The starting design is a 67-residue minibinder of three helices, modelled against a SpoIIAA-like protein from Reichenbachiella.

Target sequence: MPRISVINEKDKTVVFTDLANLNTEEAPEVMDEAVRVISKFPHKSVLSLVDMTGMRFNKGVIEKVTEIARKNEPYVKVTAIVGLNSVAKLIAKSVIKLTGRNTVLFDQFDEAKAWLLTQE

Starting binder sequence: MDEALEMFKEMLETGNLSLSEGKKVQKLMGEHIIEAEEAGEESEATIEKMKQVYRVAKEIIDEVAAQ

Here is the predicted structure of the unmutated complex.
Amino acid sequence: MPRISVINEKDKTVVFTDLANLNTEEAPEVMDEAVRVISKFPHKSVLSLVDMTGMRFNKGVIEKVTEIARKNEPYVKVTAIVGLNSVAKLIAKSVIKLTGRNTVLFDQFDEAKAWLLTQE
Amino acid sequence: MDEALEMFKEMLETGNLSLSEGKKVQKLMGEHIIEAEEAGEESEATIEKMKQVYRVAKEIIDEVAAQ
Repeated sequence: MPRISVINEKDKTVVFTDLANLNTEEAPEVMDEAVRVISKFPHKSVLSLVDMTGMRFNKGVIEKVTEIARKNEPYVKVTAIVGLNSVAKLIAKSVIKLTGRNTVLFDQFDEAKAWLLTQE
Repeated sequence: MDEALEMFKEMLETGNLSLSEGKKVQKLMGEHIIEAEEAGEESEATIEKMKQVYRVAKEIIDEVAAQ
């Protein structure tokens, strides 16, 4: 299956980025493809859904995440992330709150997608 | 060490998160643990793991500050 999917439901656009279990060389390439896909939509029109299950991190991945967040910012209304374990969620939730990012964490894909489809 | 704690350490060491910001994140982790305890939706084992993460995050901050 492709790692980037566009889901059109209820007149809303969800872009799904599947980063699950990618190594630190693979994840940056998928993130760059997500940027290219997202950039084809109108500004502030994209609901972003990201699966981070089993993601590995190093300095390069962290720098890439920062870069793509900036590049995606004009297009994305809100981000939902799934797949983080309880430890990762604790840290991520705290970073999200500190930085004021419009990002919410969910345990399950279907829960995250349903929530995104309610966002104006 | 948990992968998420490795990420936290790398953010501090690279400067993507300043030491001051790291301390604020660790304080917020404490607040989230209290909220989780009060809500009663997490297992006792999960709460204890979160408390362990809170303590290790403090150790990471102190380690980076000493460099």

The binder's first helix runs past the target's loop residues R56 and F57 and reaches K59, I62 and I91 on the target's helices. Its second helix lies along the target's helical stretch from L90 to L98, and its third rests on target V87, L90 and I91. Much of this surface is hydrophobic, although binder E3 forms a salt bridge with target R56.

All structures and changes in binding described here come from prediction, not measurement. Each design is compared with the parent sequence, meaning the best one so far.

The substitution K49W, in the third helix, comes out behind the starting design in the prediction. Lysine and tryptophan both lie against target V87, so the large aromatic ring reaches no new partner while the binder gives up a flexible, charged side chain. K49 stays.

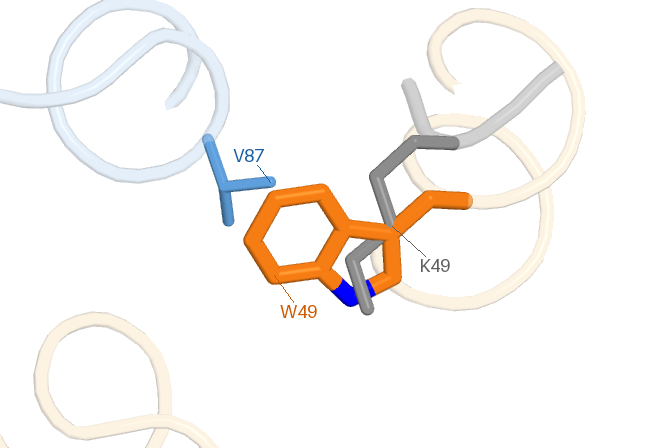
K49W beside target V87, with the old side chain in gray, the new one in orange and the target in blue. These views use one predicted model apiece and draw its polar contacts as dashes; only those that persist from model to model count as bonds in the text.

M29W, in the second helix, is expected to reduce affinity sharply. The methionine fits against target L90 and I91, and its backbone hydrogen-bonds to target S94. With tryptophan, the binder cannot be placed reliably on the target. A rigid double ring is probably too bulky for a space that suits a slender chain.

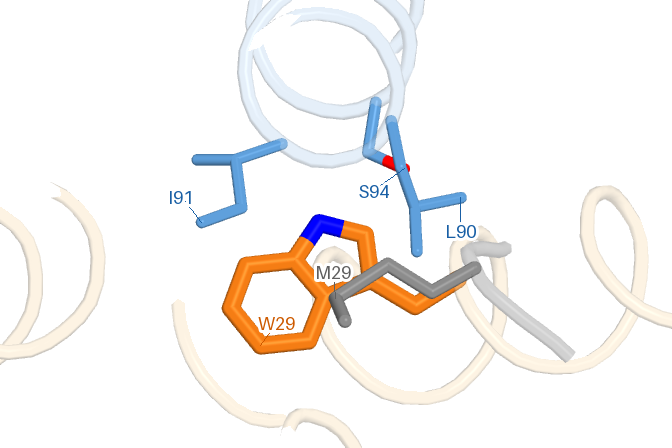
M29W with target L90, I91 and S94.

L5S, in the first helix, scores level with the parent sequence. Serine gives up the leucine's contact with target I91, but binder M7 now reaches that residue, which may compensate. Other contacts along the helix shift as well, and the substitution is not kept.

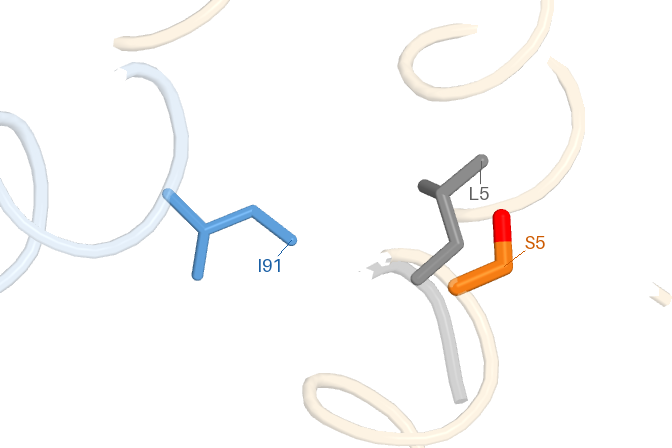
L5S and target I91.

A4G+E10S changes two positions in the first helix and comes out far ahead in the prediction. Binder E10 only grazes target K59 and I62, whereas S10 settles against target N58, K59 and I62 and hydrogen-bonds to the K59 backbone. Binder A4 rests on target V87 and A88, which G4 just brushes. Elsewhere, binder D2 gains a hydrogen bond to target N85, and binder M7 and E13 reach target I91 and K59, respectively. The smaller residues may let the helix sit closer, though neither substitution can be credited alone. This design becomes the parent sequence.

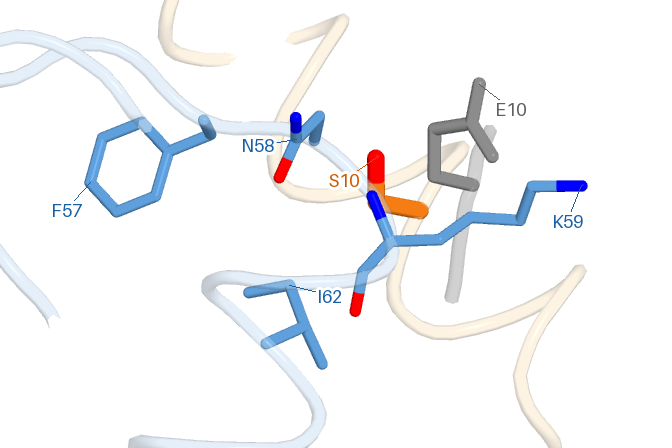
E10S among target F57, N58, K59 and I62.

H32F, in the second helix, is expected to leave affinity about where it is. Histidine touches target L90, K93 and S94, and phenylalanine retains K93 and S94. The polar nitrogens of the histidine ring therefore seem dispensable, but removing them offers no advantage, and H32 remains.

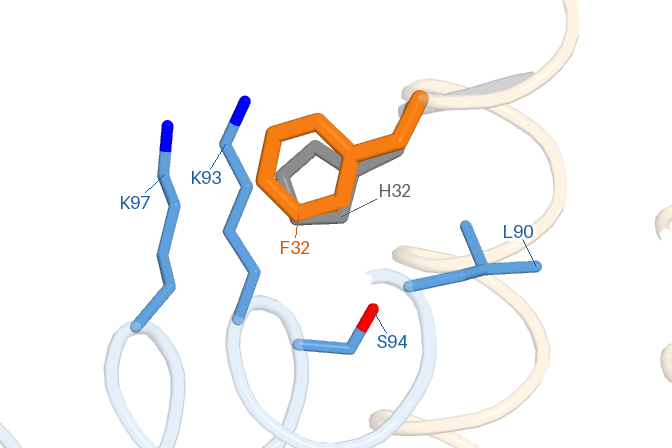
H32F with target L90, K93, S94 and K97.

At the same position, H32W scores far below the parent sequence. Tryptophan keeps target L90 and K93 but loses S94. Contacts in the binder's first helix rearrange much as they do with phenylalanine, so ring size is the likelier cause: this site appears to accommodate a single ring more easily than a fused pair.

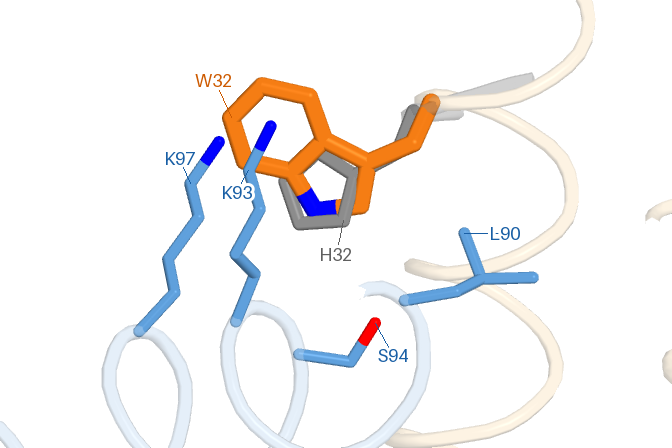
H32W with target L90, K93, S94 and K97.

M29K is expected to hurt binding badly. Lysine only skims target V87 and L90, losing the methionine's packing against target I91 and the backbone hydrogen bond to target S94. The two side chains are similar in length and flexibility, which suggests that the trouble lies in bringing a charge onto a hydrophobic patch.

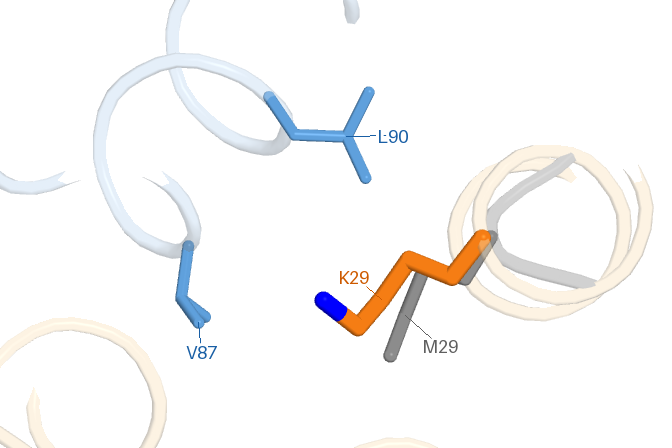
M29K near target V87 and L90, with the old binder laid onto the new pose.

E21M, in the second helix, falls far behind in the prediction. Both side chains contact target L98, and a nonpolar one might seem the better match for leucine. However, the hydrogen bonds from binder E3 to target F57 and from binder M29 to target S94 disappear. The local contact does not explain so large an effect, and E21 is retained.

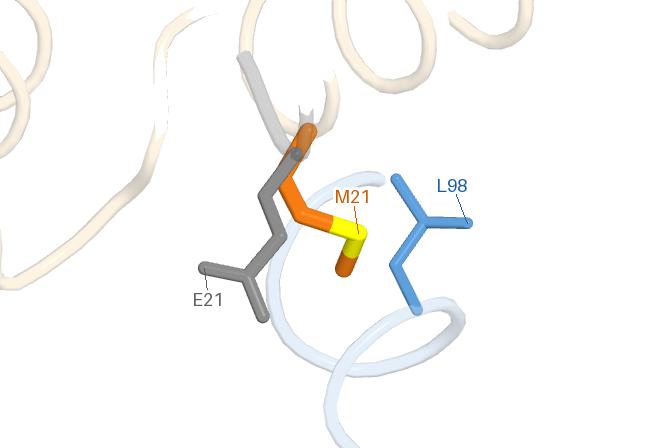
E21M next to target L98.

N16A, in the loop between the first two helices, scores above the parent sequence. Asparagine lies against target I62 and hydrogen-bonds to target T66, while alanine hardly reaches either, so the contacts alone do not account for the gain. One possibility is that the hydrogen bond fails to repay the cost of stripping water from the amide. A16 is carried forward.

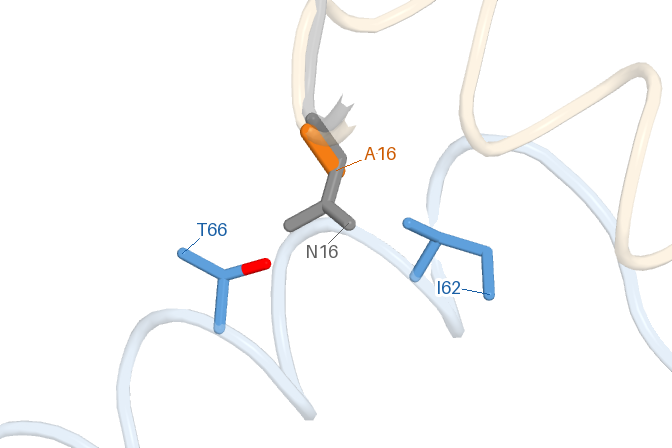
N16A with target I62 and T66.

The pair M11I+M29A is expected to reduce affinity. Isoleucine at binder position 11 preserves the contact with target I62. Alanine at position 29 keeps target L90 and the backbone hydrogen bond to target S94 but no longer reaches target I91. That lost packing is a plausible cause, although the two effects cannot be separated. Both methionines stay.

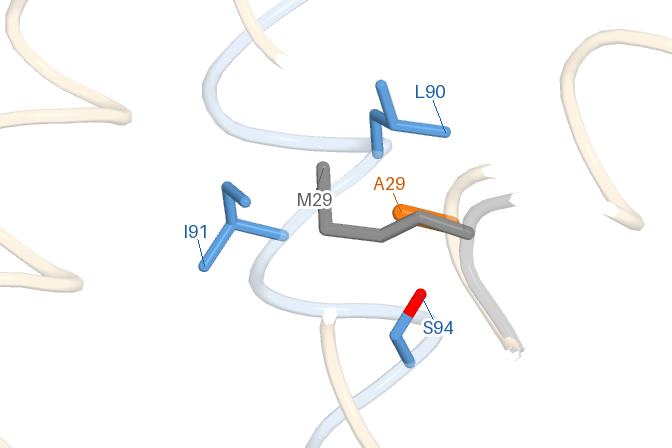
M29A with target L90, I91 and S94.

F8I+S10Y, both in the first helix, scores far below the parent sequence. In the parent, F8 leans on target I91 and S10 sits snugly by target N58, K59 and I62. The variant has no dependable modelled placement. Tyrosine may overfill the space that serine occupies, isoleucine may be a poor stand-in for the aromatic ring, or both may contribute.

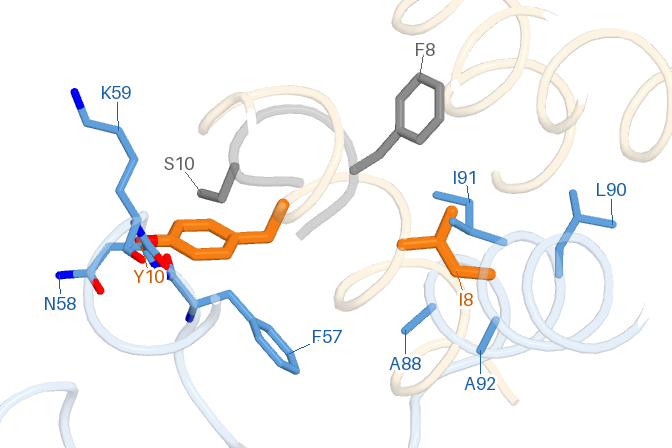
F8I+S10Y laid onto the parent's pose, with target F57, N58, K59, A88, L90, I91 and A92.

V53A, in the third helix, is expected to help binding. Valine and alanine both touch target V87, so no new contact explains the result. Alanine favors a helix more than the β-branched valine does, and its smaller size may also ease the fit. A53 joins the parent sequence.

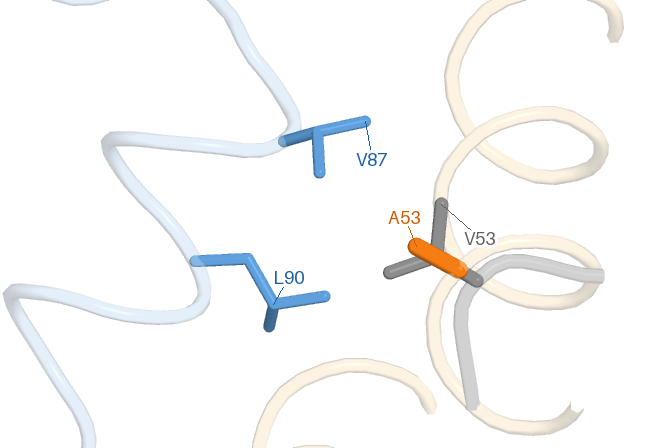
V53A beside target V87 and L90.

E44D+M50A, also in the third helix, comes out about even in the prediction. Binder position 44 has no lasting contact with the target as either acid. Shortening M50 leaves only a glancing touch on target L90, which suggests that this packing matters little, perhaps because the binder's second helix also covers that leucine. Neither substitution is adopted.

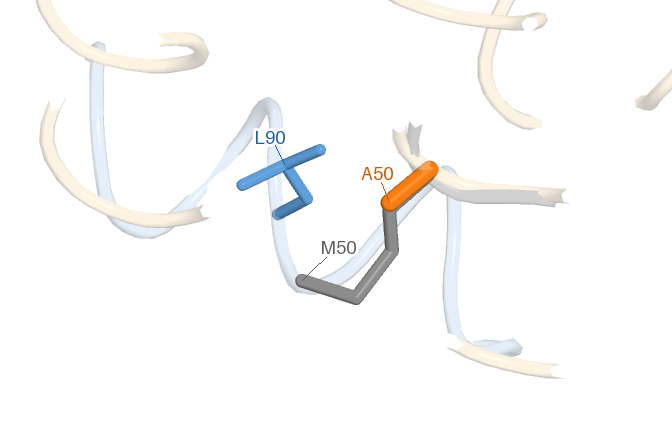
M50A and target L90.

M29V scores below the parent sequence. Valine preserves the contacts with target L90 and I91 and the backbone hydrogen bond to target S94. The first helix shifts its contacts, however: binder E3 and S10 lose their hydrogen bonds to the target backbone, while binder E6 engages target R56 and F57. A short, branched side chain may reach the same partners while seating the binder less well.

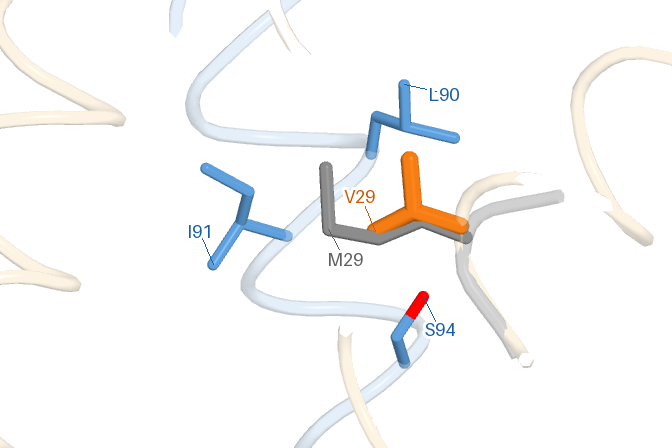
M29V with target L90, I91 and S94.

I33L, in the second helix, makes no appreciable difference to predicted affinity. Leucine has a lighter contact with target L90 than isoleucine does, apparently at little cost. The parent sequence is unchanged.

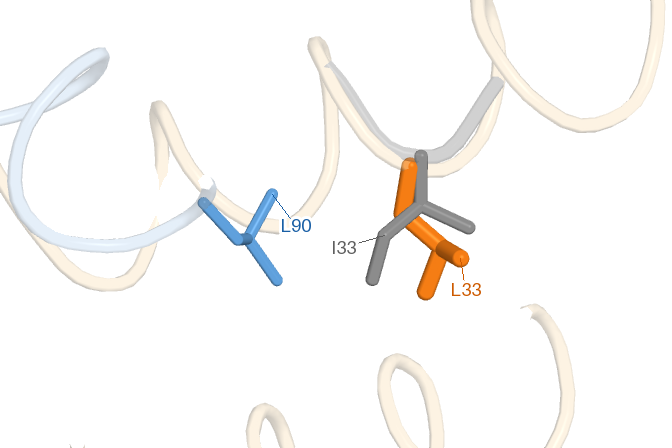
I33L next to target L90.

I33V scores about the same as the parent sequence. Valine is one carbon smaller but still rests on target L90. The position seems tolerant of similar aliphatic residues, and I33 stays.

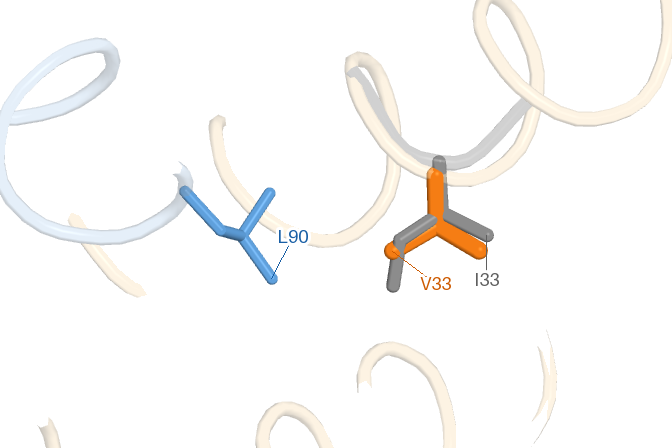
I33V next to target L90.

The best design of the series is A4G+E10S+N16A+V53A, which comes out far ahead of the starting design in the prediction and has a confidently modelled interface.

Its sequence is: MDEGLEMFKSMLETGALSLSEGKKVQKLMGEHIIEAEEAGEESEATIEKMKQAYRVAKEIIDEVAAQ

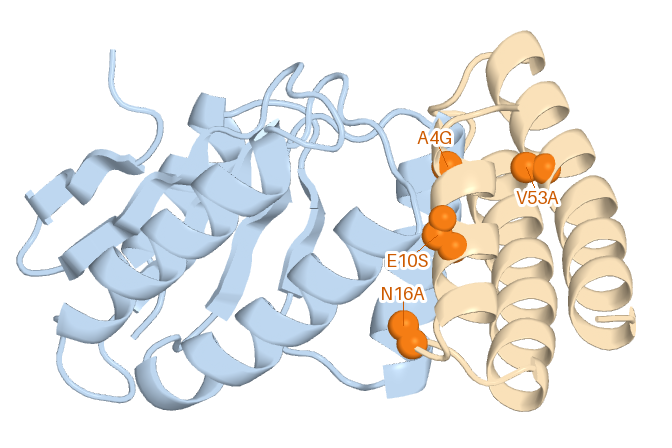
The whole final complex, with the target in pale blue, the binder in pale orange and the side chains that differ from the start as orange spheres.

The predictions favor a binder that covers the target's hydrophobic V87, L90, I91, V95 and L98 with well-fitted nonpolar side chains, supplied here chiefly by binder M7, F8, V25, L28 and M29. Position 29 is especially demanding: flexible, uncharged methionine scores above valine and far above lysine or tryptophan. Binder position 32 accepts histidine or phenylalanine against target K93 and S94, but tryptophan is best avoided. Beside target L98, binder position 21 strongly favors glutamate over methionine.

Along the target's R56 to I62 segment, the favored design uses polar contacts, with binder E3 pairing with target R56 and binder E3 and S10 hydrogen-bonding to the target backbone. Small residues are preferred at several binder positions: glycine at 4 together with serine at 10, and alanine at 16 and 53. Positions 5, 33, 44 and 50 tolerate the changes tried. Overall, the predictions favor keeping the central hydrophobic contacts, surrounding them with compact side chains, and avoiding extra aromatic bulk or a charge against target L90 and I91.